Mutating an antibody against phosphoribosyl-AMP cyclohydrolase

Target, bacterial phosphoribosyl-AMP cyclohydrolase: MEFVNQLKFNEQGLIPAIIQEQSTGRVLMMAWMNRESLIKTIETGKTWFWSRSRKKLWMKGETSGHVQIVKNIAFDCDADTLLIQVEQIGPACHEGYKSCFFRSLGPDGKNLTITEERMVNPKDVYGQ

Starting Fv, with heavy (H:) and light (L:) chains each numbered sequentially: VH: QVQLVESGGGLVKPGGSLRLSCAASGFTFTKSILSWVRQAPGKGLEWVGRIRIKLLDYTTDYAAPVKGRFTFSRDDSKNTLYLQMSSLKTEDTALYYCTTEEIKWFSKTSQRGYWGQGTLVTVSS VL: DIQMTQSPSSLSASVGDRVTITCRASQSVSLELNWYQQKPGKAPKFLIYAASELQGGVPSRFRGSGSGTDFTLTISSLQPEDFATYYCQQDFSSVATFGQGTKVEIK

The predicted pose of the binder on its target:
Amino acid sequence: MEFVNQLKFNEQGLIPAIIQEQSTGRVLMMAWMNRESLIKTIETGKTWFWSRSRKKLWMKGETSGHVQIVKNIAFDCDADTLLIQVEQIGPACHEGYKSCFFRSLGPDGKNLTITEERMVNPKDVYGQ
Amino acid sequence: QVQLVESGGGLVKPGGSLRLSCAASGFTFTKSILSWVRQAPGKGLEWVGRIRIKLLDYTTDYAAPVKGRFTFSRDDSKNTLYLQMSSLKTEDTALYYCTTEEIKWFSKTSQRGYWGQGTLVTVSS
Amino acid sequence: DIQMTQSPSSLSASVGDRVTITCRASQSVSLELNWYQQKPGKAPKFLIYAASELQGGVPSRFRGSGSGTDFTLTISSLQPEDFATYYCQQDFSSVATFGQGTKVEIK
């Protein structure tokens, strides 16, 4: 049974990938992969994604150096979602947070709160 | 030790066919991507294509000049890579190397950067 | 296909010199750039992958750098055994491509 052949890509040839920091269990981000980016991820040991808007492959951290070193690749029971555990170098979020999931709905359902400390100033990394 | 031995080269006329083999030993063949690279006499290196492992559905990539004319296959039970060439042209004259590419997921067993000594293909009328 | 342009096409240097070879891609290849060494009559030898990572057994005097479109191979102190032709190769796209090569001659 071939690993890639068990996966259910959607009608656009894409599969969502949940990226989790292996050491902490923290979910860092979600992005889309196609068959080619998944193959590049397996071959290079770093996460590669498909940009739906730019219609091209990209390696996480190729500009910033904030790469994600692959430690484990799993998929859910329906085989339509990937879970990839990584060692995250620096912040995963371009806003400078460890996780892209740094905003949460408050307990009363009325407020959004920032639930993480900013690790880097985006201006210092991306010139903004 | 890792060995890659190419064979099957020779003289063939334009429009002809030839099958090259690359016998591998000394590493886990099933965990490495295999590629062909050619070098025309006195010229630089030219990438020909690759074939992936079973886990990746044996997918292939080919350089534009050979696409549709060359077919890669591999026999994991014999640790052998094959290159079937057809519709050969004089510009296909070259020394053909087989080589390995690493799959980082299998970094303990996957091999990168091993090359055979090549087998010469001469396409001439 | 992504075109790879190396410069210079050849150079001469003395033992102990610092040698620099450049490689330019026609479009971004991220970090997916390899360097190879080939001596006359021999198969190529893999030196560097992912722009800057040394293959096992490669002397530390070899260093790769760069990202995107501009890449450099540096030999910090040229040795007699470094007489060879050097090739860059991108492996970002499904079709990999080599540069034209740089011949390094020892004076």

All structures and binding outcomes described here were computed, not measured.

The first design was H:L56->V + H:K104->S + H:W105->A. H:L56 lay against target I39. In CDR-H3, H:K104 and H:W105 made main-chain hydrogen bonds with target E43 and I42, respectively, and the tryptophan covered target V70 through I73. Predicted affinity decreased sharply. No reliable binding pose emerged. Losing the large aromatic side chain was a plausible cause, though its effect was not isolated.

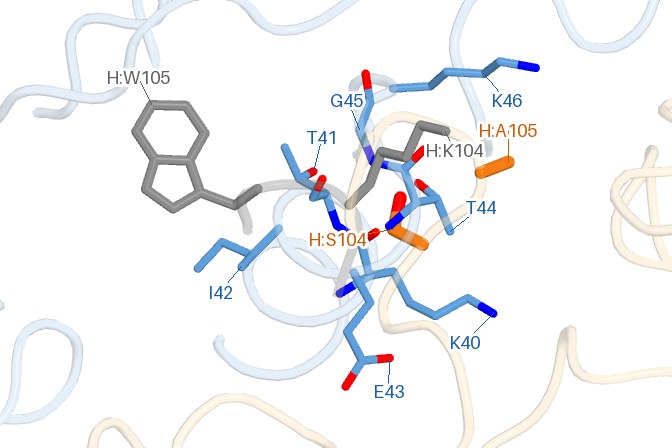
H:W105->A and H:K104->S overlaid on the earlier pose near target I42 to G45, with old side chains gray, new ones orange and target residues blue. These views use one predicted model apiece and draw its polar contacts as dashes; only those that persist from model to model count as bonds in the text.

Next came H:L55->I + L:D91->E + L:S94->D. H:L55 touched target F3, the L:D91 backbone hydrogen-bonded to target K40, and L:S94 grazed target E36. The combination was computed to be unfavorable. H:I55 lost the phenylalanine contact, L:E91 had no lasting partner, and L:D94 sat near the like charge of target E36. Lost contacts and repulsion may both have contributed.

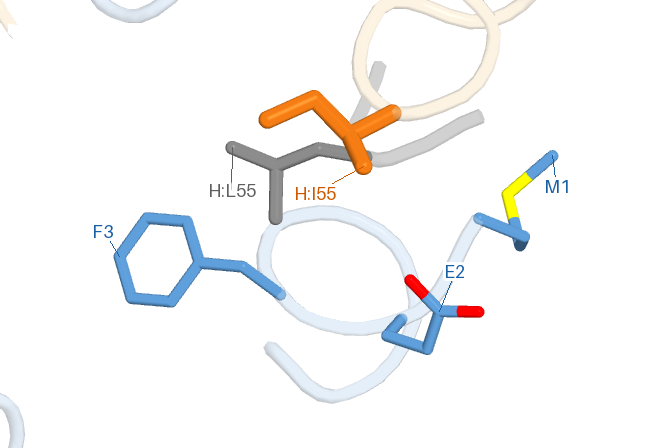
H:L55->I beside target M1, E2 and F3.

L:F92->Y added a hydroxyl to a CDR-L3 ring that rested on target W48. It was predicted to be neutral and was not kept. The tyrosine preserved that packing and hydrogen-bonded to the backbone of target L57, while its own backbone bonded to target K40. New hydrogen bonds may only have repaid the cost of displacing water.

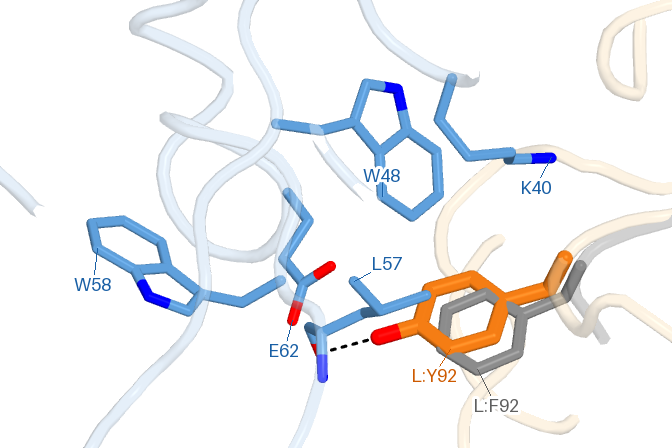
L:F92->Y with target K40, W48 and L57.

In H:K54->Y + H:K104->R + L:F92->R, the original residues touched target E2, target T44 and G45, and target W48, respectively. This design was expected to reduce affinity. H:Y54 shifted to target M1 and H:R104 lost target G45, while L:R92 stayed on target W48 and added polar contacts, including a salt bridge to target E62. The gains apparently did not cover the costs, but no single mutation could be blamed.

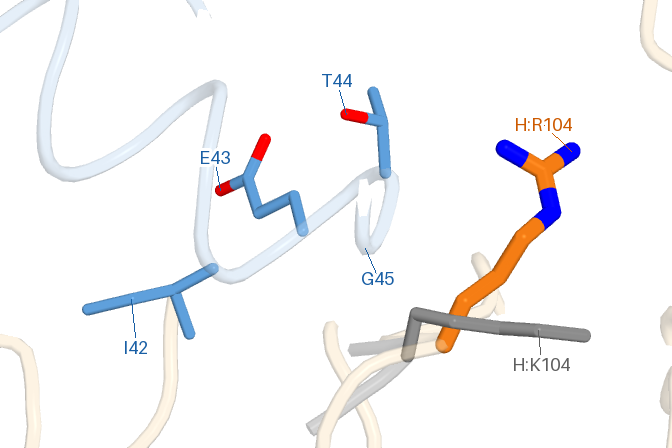
H:K104->R alongside target I42 to G45.

H:I103->V shortened a CDR-H3 side chain that sat against target I42. Predicted affinity increased, making this the best design so far. Valine retained the contact, and H:L56 now reached target I42 as well. The smaller hydrophobic group may have let neighboring loops settle more closely around this helix.

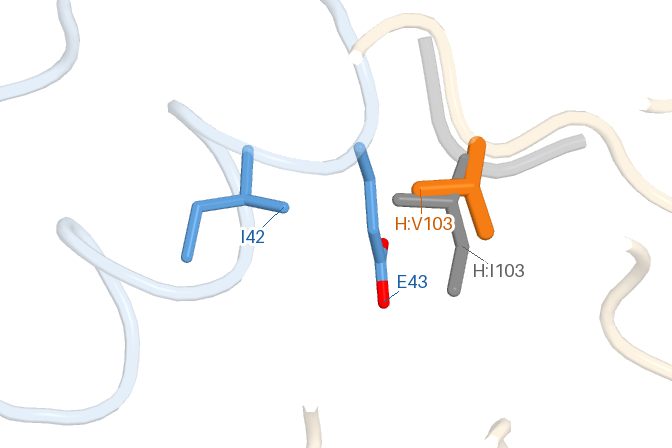
H:I103->V next to target I42 and E43.

On that background, H:V103->K put a long, charged side chain in place of the valine touching target I42. The mutation was predicted to be strongly deleterious, so valine stayed. The complex could no longer be modelled with confidence. A charged group was probably costly to accommodate beside the nonpolar isoleucine, even with target E43 nearby.

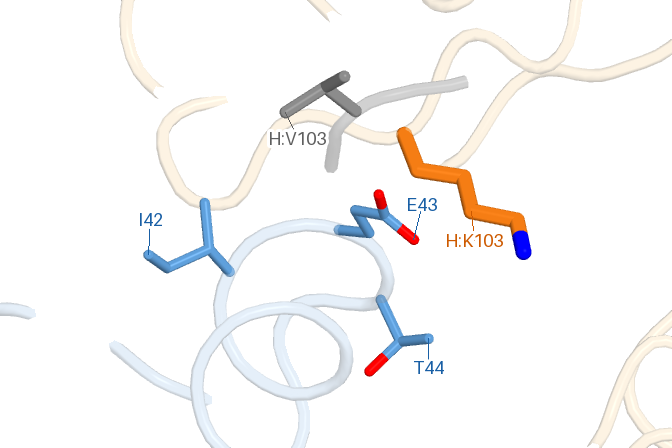
H:V103->K with target I42, E43 and T44.

L:S30->V replaced a CDR-L1 serine that hydrogen-bonded to target E62. It was predicted to strengthen binding and joined H:V103 in the best design so far. The new valine nestled against target W48, M59 and E62. Elsewhere, H:K54 gained a salt bridge to target E2, and L:L31 eased away from target M59. Covering the tryptophan and methionine was likely worth more than the serine's hydrogen bond.

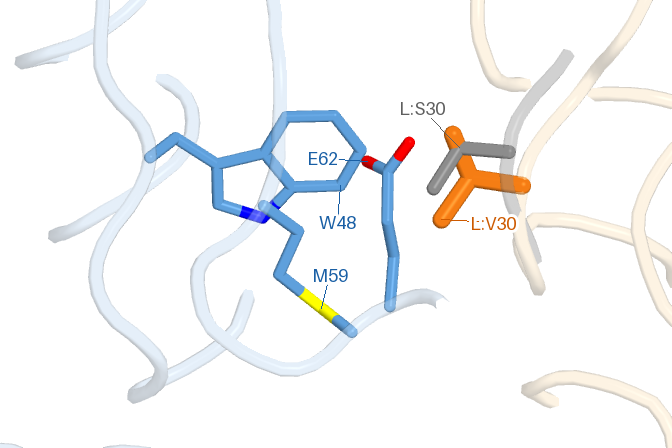
L:S30->V among target W48, M59 and E62.

L:F92->W enlarged a residue that leaned on target W48 and, by now, bonded through its backbone to target K40. A large decrease in predicted affinity followed. The tryptophan kept those contacts and reached target M59, but L:V30 and L:E32 lost target W48, and L:D91 lost its bond to target K40. The bulkier ring seemed to gain its contact by crowding out its neighbors.

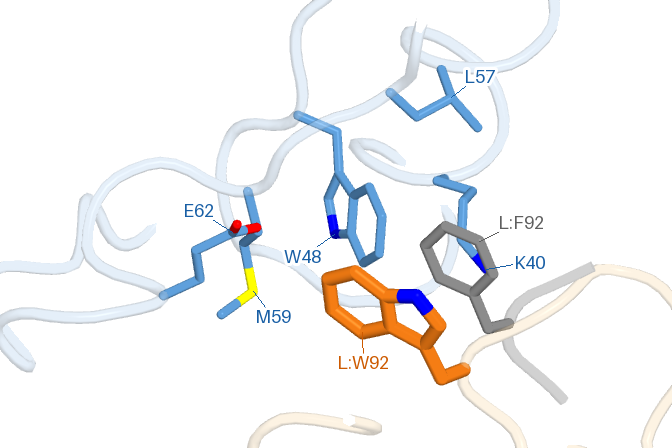
L:F92->W with target K40, W48 and M59.

L:L31->D introduced an acid where leucine only brushed target M59. This was computed to be highly unfavorable. Both L:D31 and L:E32 formed salt bridges with target K46, and H:L55 gained contacts with target E2 and F3. However, H:V103 lost target I42, L:V30 lost target W48, and H:L56 lost target E43. The charge pairing may have drawn the antibody away from more valuable packing.

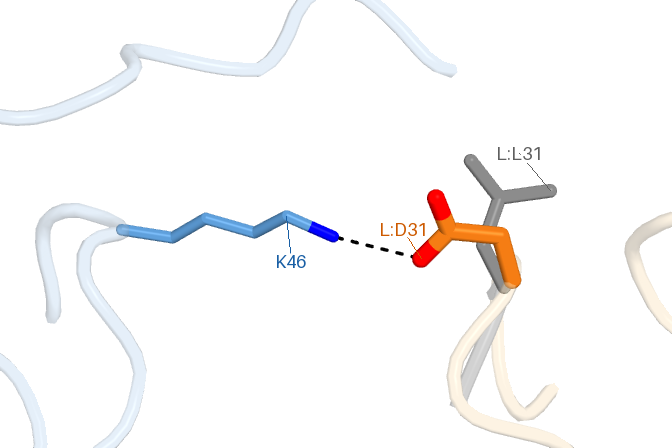
L:L31->D near target K46, with the earlier binder overlaid on the new pose.

The next design was H:I33->N + H:D57->F + L:V30->A. H:I33 contacted target E43, H:D57 hydrogen-bonded to target N5, and L:V30 touched target W48, M59 and E62. Together, the mutations were predicted to weaken binding. H:N33 hydrogen-bonded to target E43 and H:F57 lay on target V4 and N5, but L:A30 reached only target E62. L:E32 also left target W48, and the H:K54 salt bridge disappeared. Reduced coverage of target W48 was one plausible cause among several.

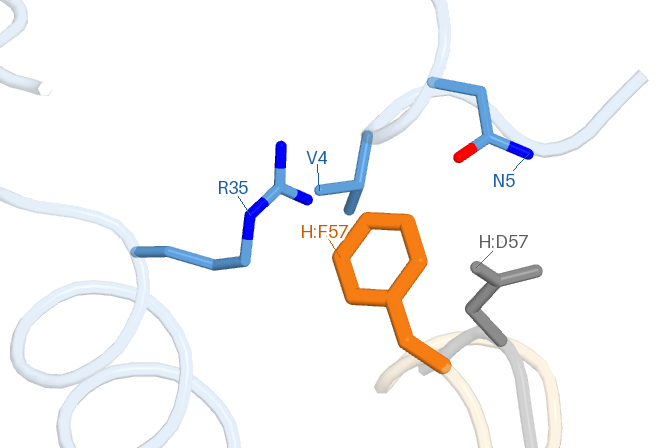
H:D57->F near target V4, N5 and R35.

H:W105->F placed a smaller ring at the position that covered target V70, N72 and I73 and shared a backbone bond with target I42. Predicted affinity was essentially unchanged, and tryptophan was retained. Phenylalanine preserved these interactions and also packed against target I42, while H:L56 lost that residue and H:L55 regained target F3. A single ring appeared sufficient for this largely nonpolar patch.

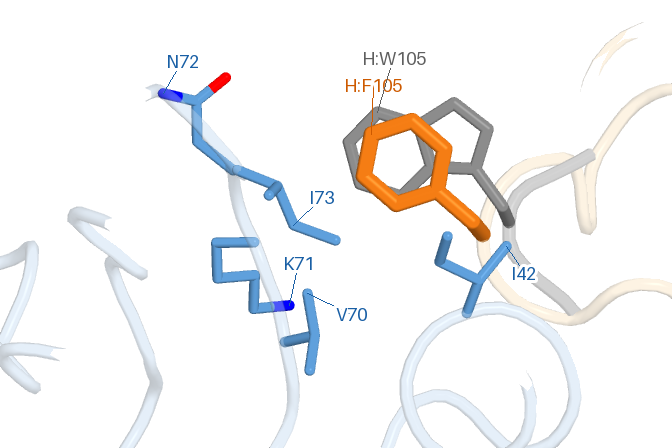
H:W105->F with target I42 and V70 to I73.

H:S110->D changed a CDR-H3 serine that had no persistent contact with the target. The mutation was expected to reduce affinity. Aspartate found no partner either, so the contacts did not explain the result. An effect on loop shape or overall charge was possible.

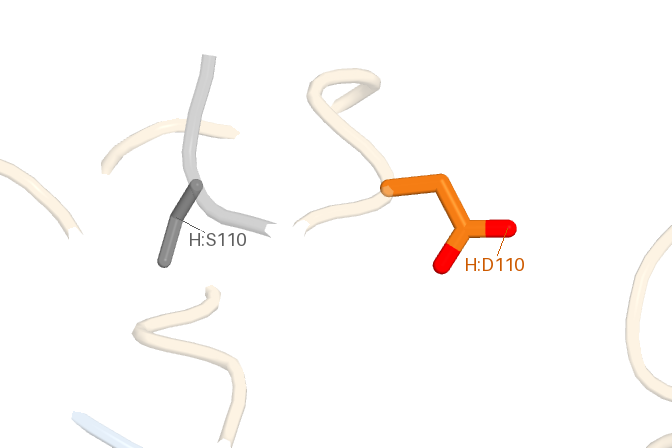
H:S110->D, with the earlier binder overlaid on the new pose and no target residue near enough to draw.

H:L55->F + H:D57->N + H:K104->Q altered a leucine that skimmed target E2, F3, V4 and I42, the aspartate bonded to target N5, and the lysine lying along target E43 to G45. The set was predicted to be deleterious. H:F55 packed against target F3 and I42, and both amides preserved the earlier contacts, but H:K54 lost its salt bridge to target E2. That loss, or removal of the positive charge at H:104, may have outweighed the added packing.

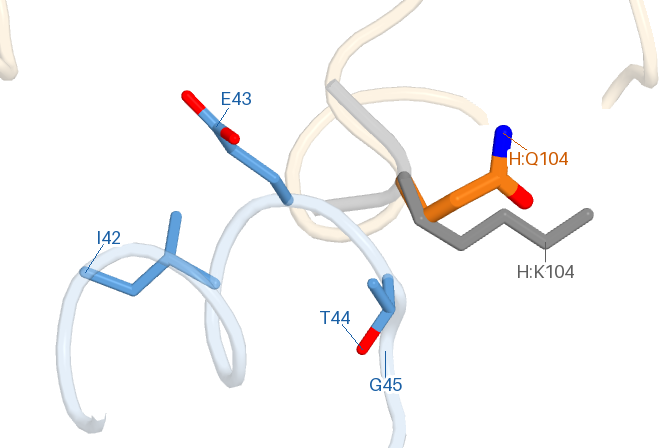
H:K104->Q beside target I42 to G45.

H:K104->H changed only that lysine, with its backbone bond to target E43 and its packing on target T44 and G45. Predicted affinity decreased. Histidine made the same contacts, although the H:K54 salt bridge again disappeared. Because histidine is mostly uncharged at neutral pH, the result was consistent with a preference for a long, positive side chain near the acidic target E43.

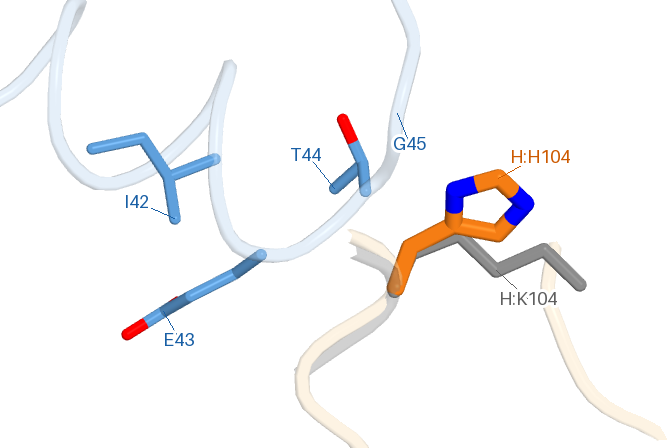
H:K104->H beside target I42 to G45.

H:K104->R + H:W105->F + H:R112->K made three conservative changes in CDR-H3. H:K104 ran along target E43 to G45, H:W105 bonded to target I42 and covered target V70, N72 and I73, and H:R112 had no stable partner on the target. This design was expected to enhance affinity and became the best design so far. The backbone bonds persisted, H:R104 lay against target E43 and T44, H:F105 added packing on target I42, and H:K112 lightly touched target E43. H:L55 settled onto target F3 and I42 and L:L31 onto target M59, while H:R52 lost target I39 and H:L56 lost target I42. Since H:W105->F alone had been neutral, the gain probably required one or both of the other mutations, perhaps through a small repositioning of the loop.

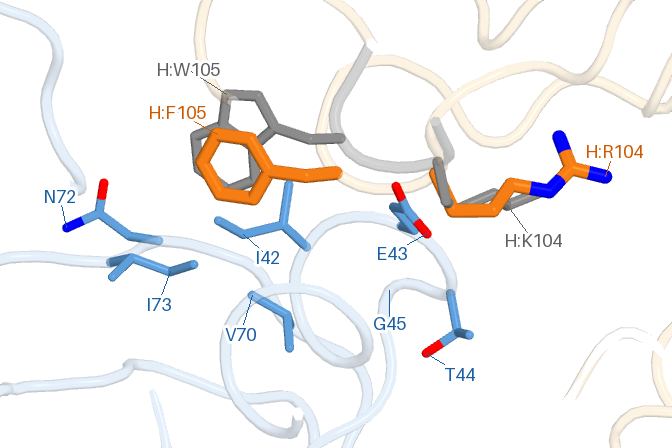
H:W105->F and H:K104->R with target I42 to G45, V70, N72 and I73.

With those three mutations carried forward, H:S107->A removed a hydroxyl from a residue that did not consistently touch the target. The change was computed to be neutral and was not adopted. Alanine likewise made no lasting contact, and H:L55 slipped off target I42 at no evident cost. The hydroxyl seemed dispensable.

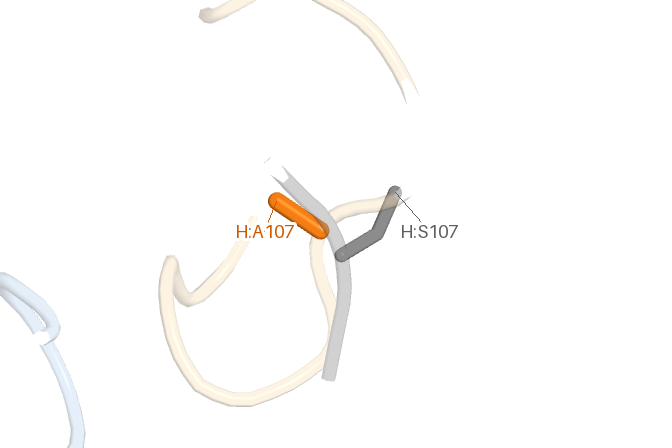
H:S107->A, with no target residue close enough to show.

H:F106->L replaced a CDR-H3 ring that also lacked a steady target contact. It was predicted to weaken binding. Leucine did not engage the target either, but H:L55 lost target I42 and L:L31 lost target M59. The phenylalanine may have supported the binding loops from within the antibody.

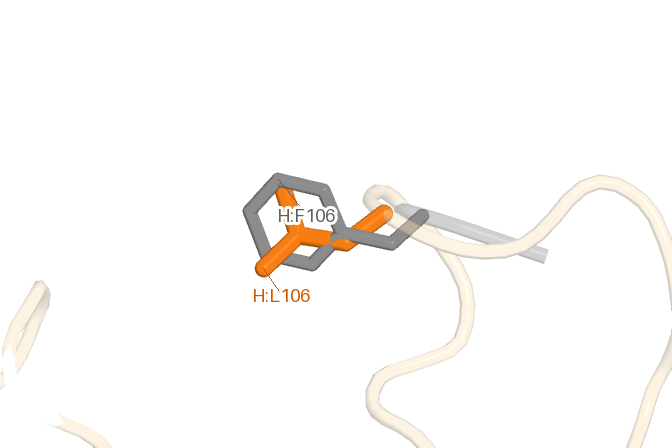
H:F106->L, with no target residue within drawing range.

The best design overall carried H:I103->V + H:K104->R + H:W105->F + H:R112->K + L:S30->V. Its predicted affinity was far higher than that of the starting antibody, and its interface was modelled with confidence.

Final sequences: VH: QVQLVESGGGLVKPGGSLRLSCAASGFTFTKSILSWVRQAPGKGLEWVGRIRIKLLDYTTDYAAPVKGRFTFSRDDSKNTLYLQMSSLKTEDTALYYCTTEEVRFFSKTSQKGYWGQGTLVTVSS VL: DIQMTQSPSSLSASVGDRVTITCRASQSVVLELNWYQQKPGKAPKFLIYAASELQGGVPSRFRGSGSGTDFTLTISSLQPEDFATYYCQQDFSSVATFGQGTKVEIK

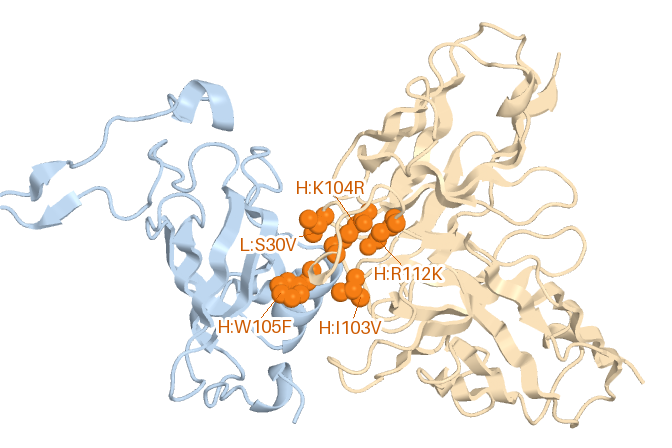
The whole final complex, with the target pale blue, the binder pale orange and the side chains that differ from the start as orange spheres.

Taken together, the predictions favored a binder that gripped the helix end at target I42 and E43 through backbone bonds from H:104 and H:105. They favored a compact hydrophobic residue at H:103, a long positive one at H:104, and an aromatic ring at H:105 reaching target V70, N72 and I73. Around this core in the final model, H:R52 formed a salt bridge with target E43, H:I33 packed against the same glutamate, and leucines at H:55 and H:56 covered target F3, I39 and I42. At the edges, H:K54 touched target E2, H:D57 bonded to target N5, and H:K108 engaged target I69 and the backbone of target V70.

On the light chain, the predictions favored nonpolar side chains fitted around target W48 and M59: valine at L:30, leucine at L:31, and phenylalanine or tyrosine at L:92. They argued against lysine at H:103, histidine at H:104, aspartate at L:31 or H:110, tryptophan at L:92, and leucine in place of H:F106. Added salt bridges or bulk were not favored when they came at the expense of packing around target I42 and W48.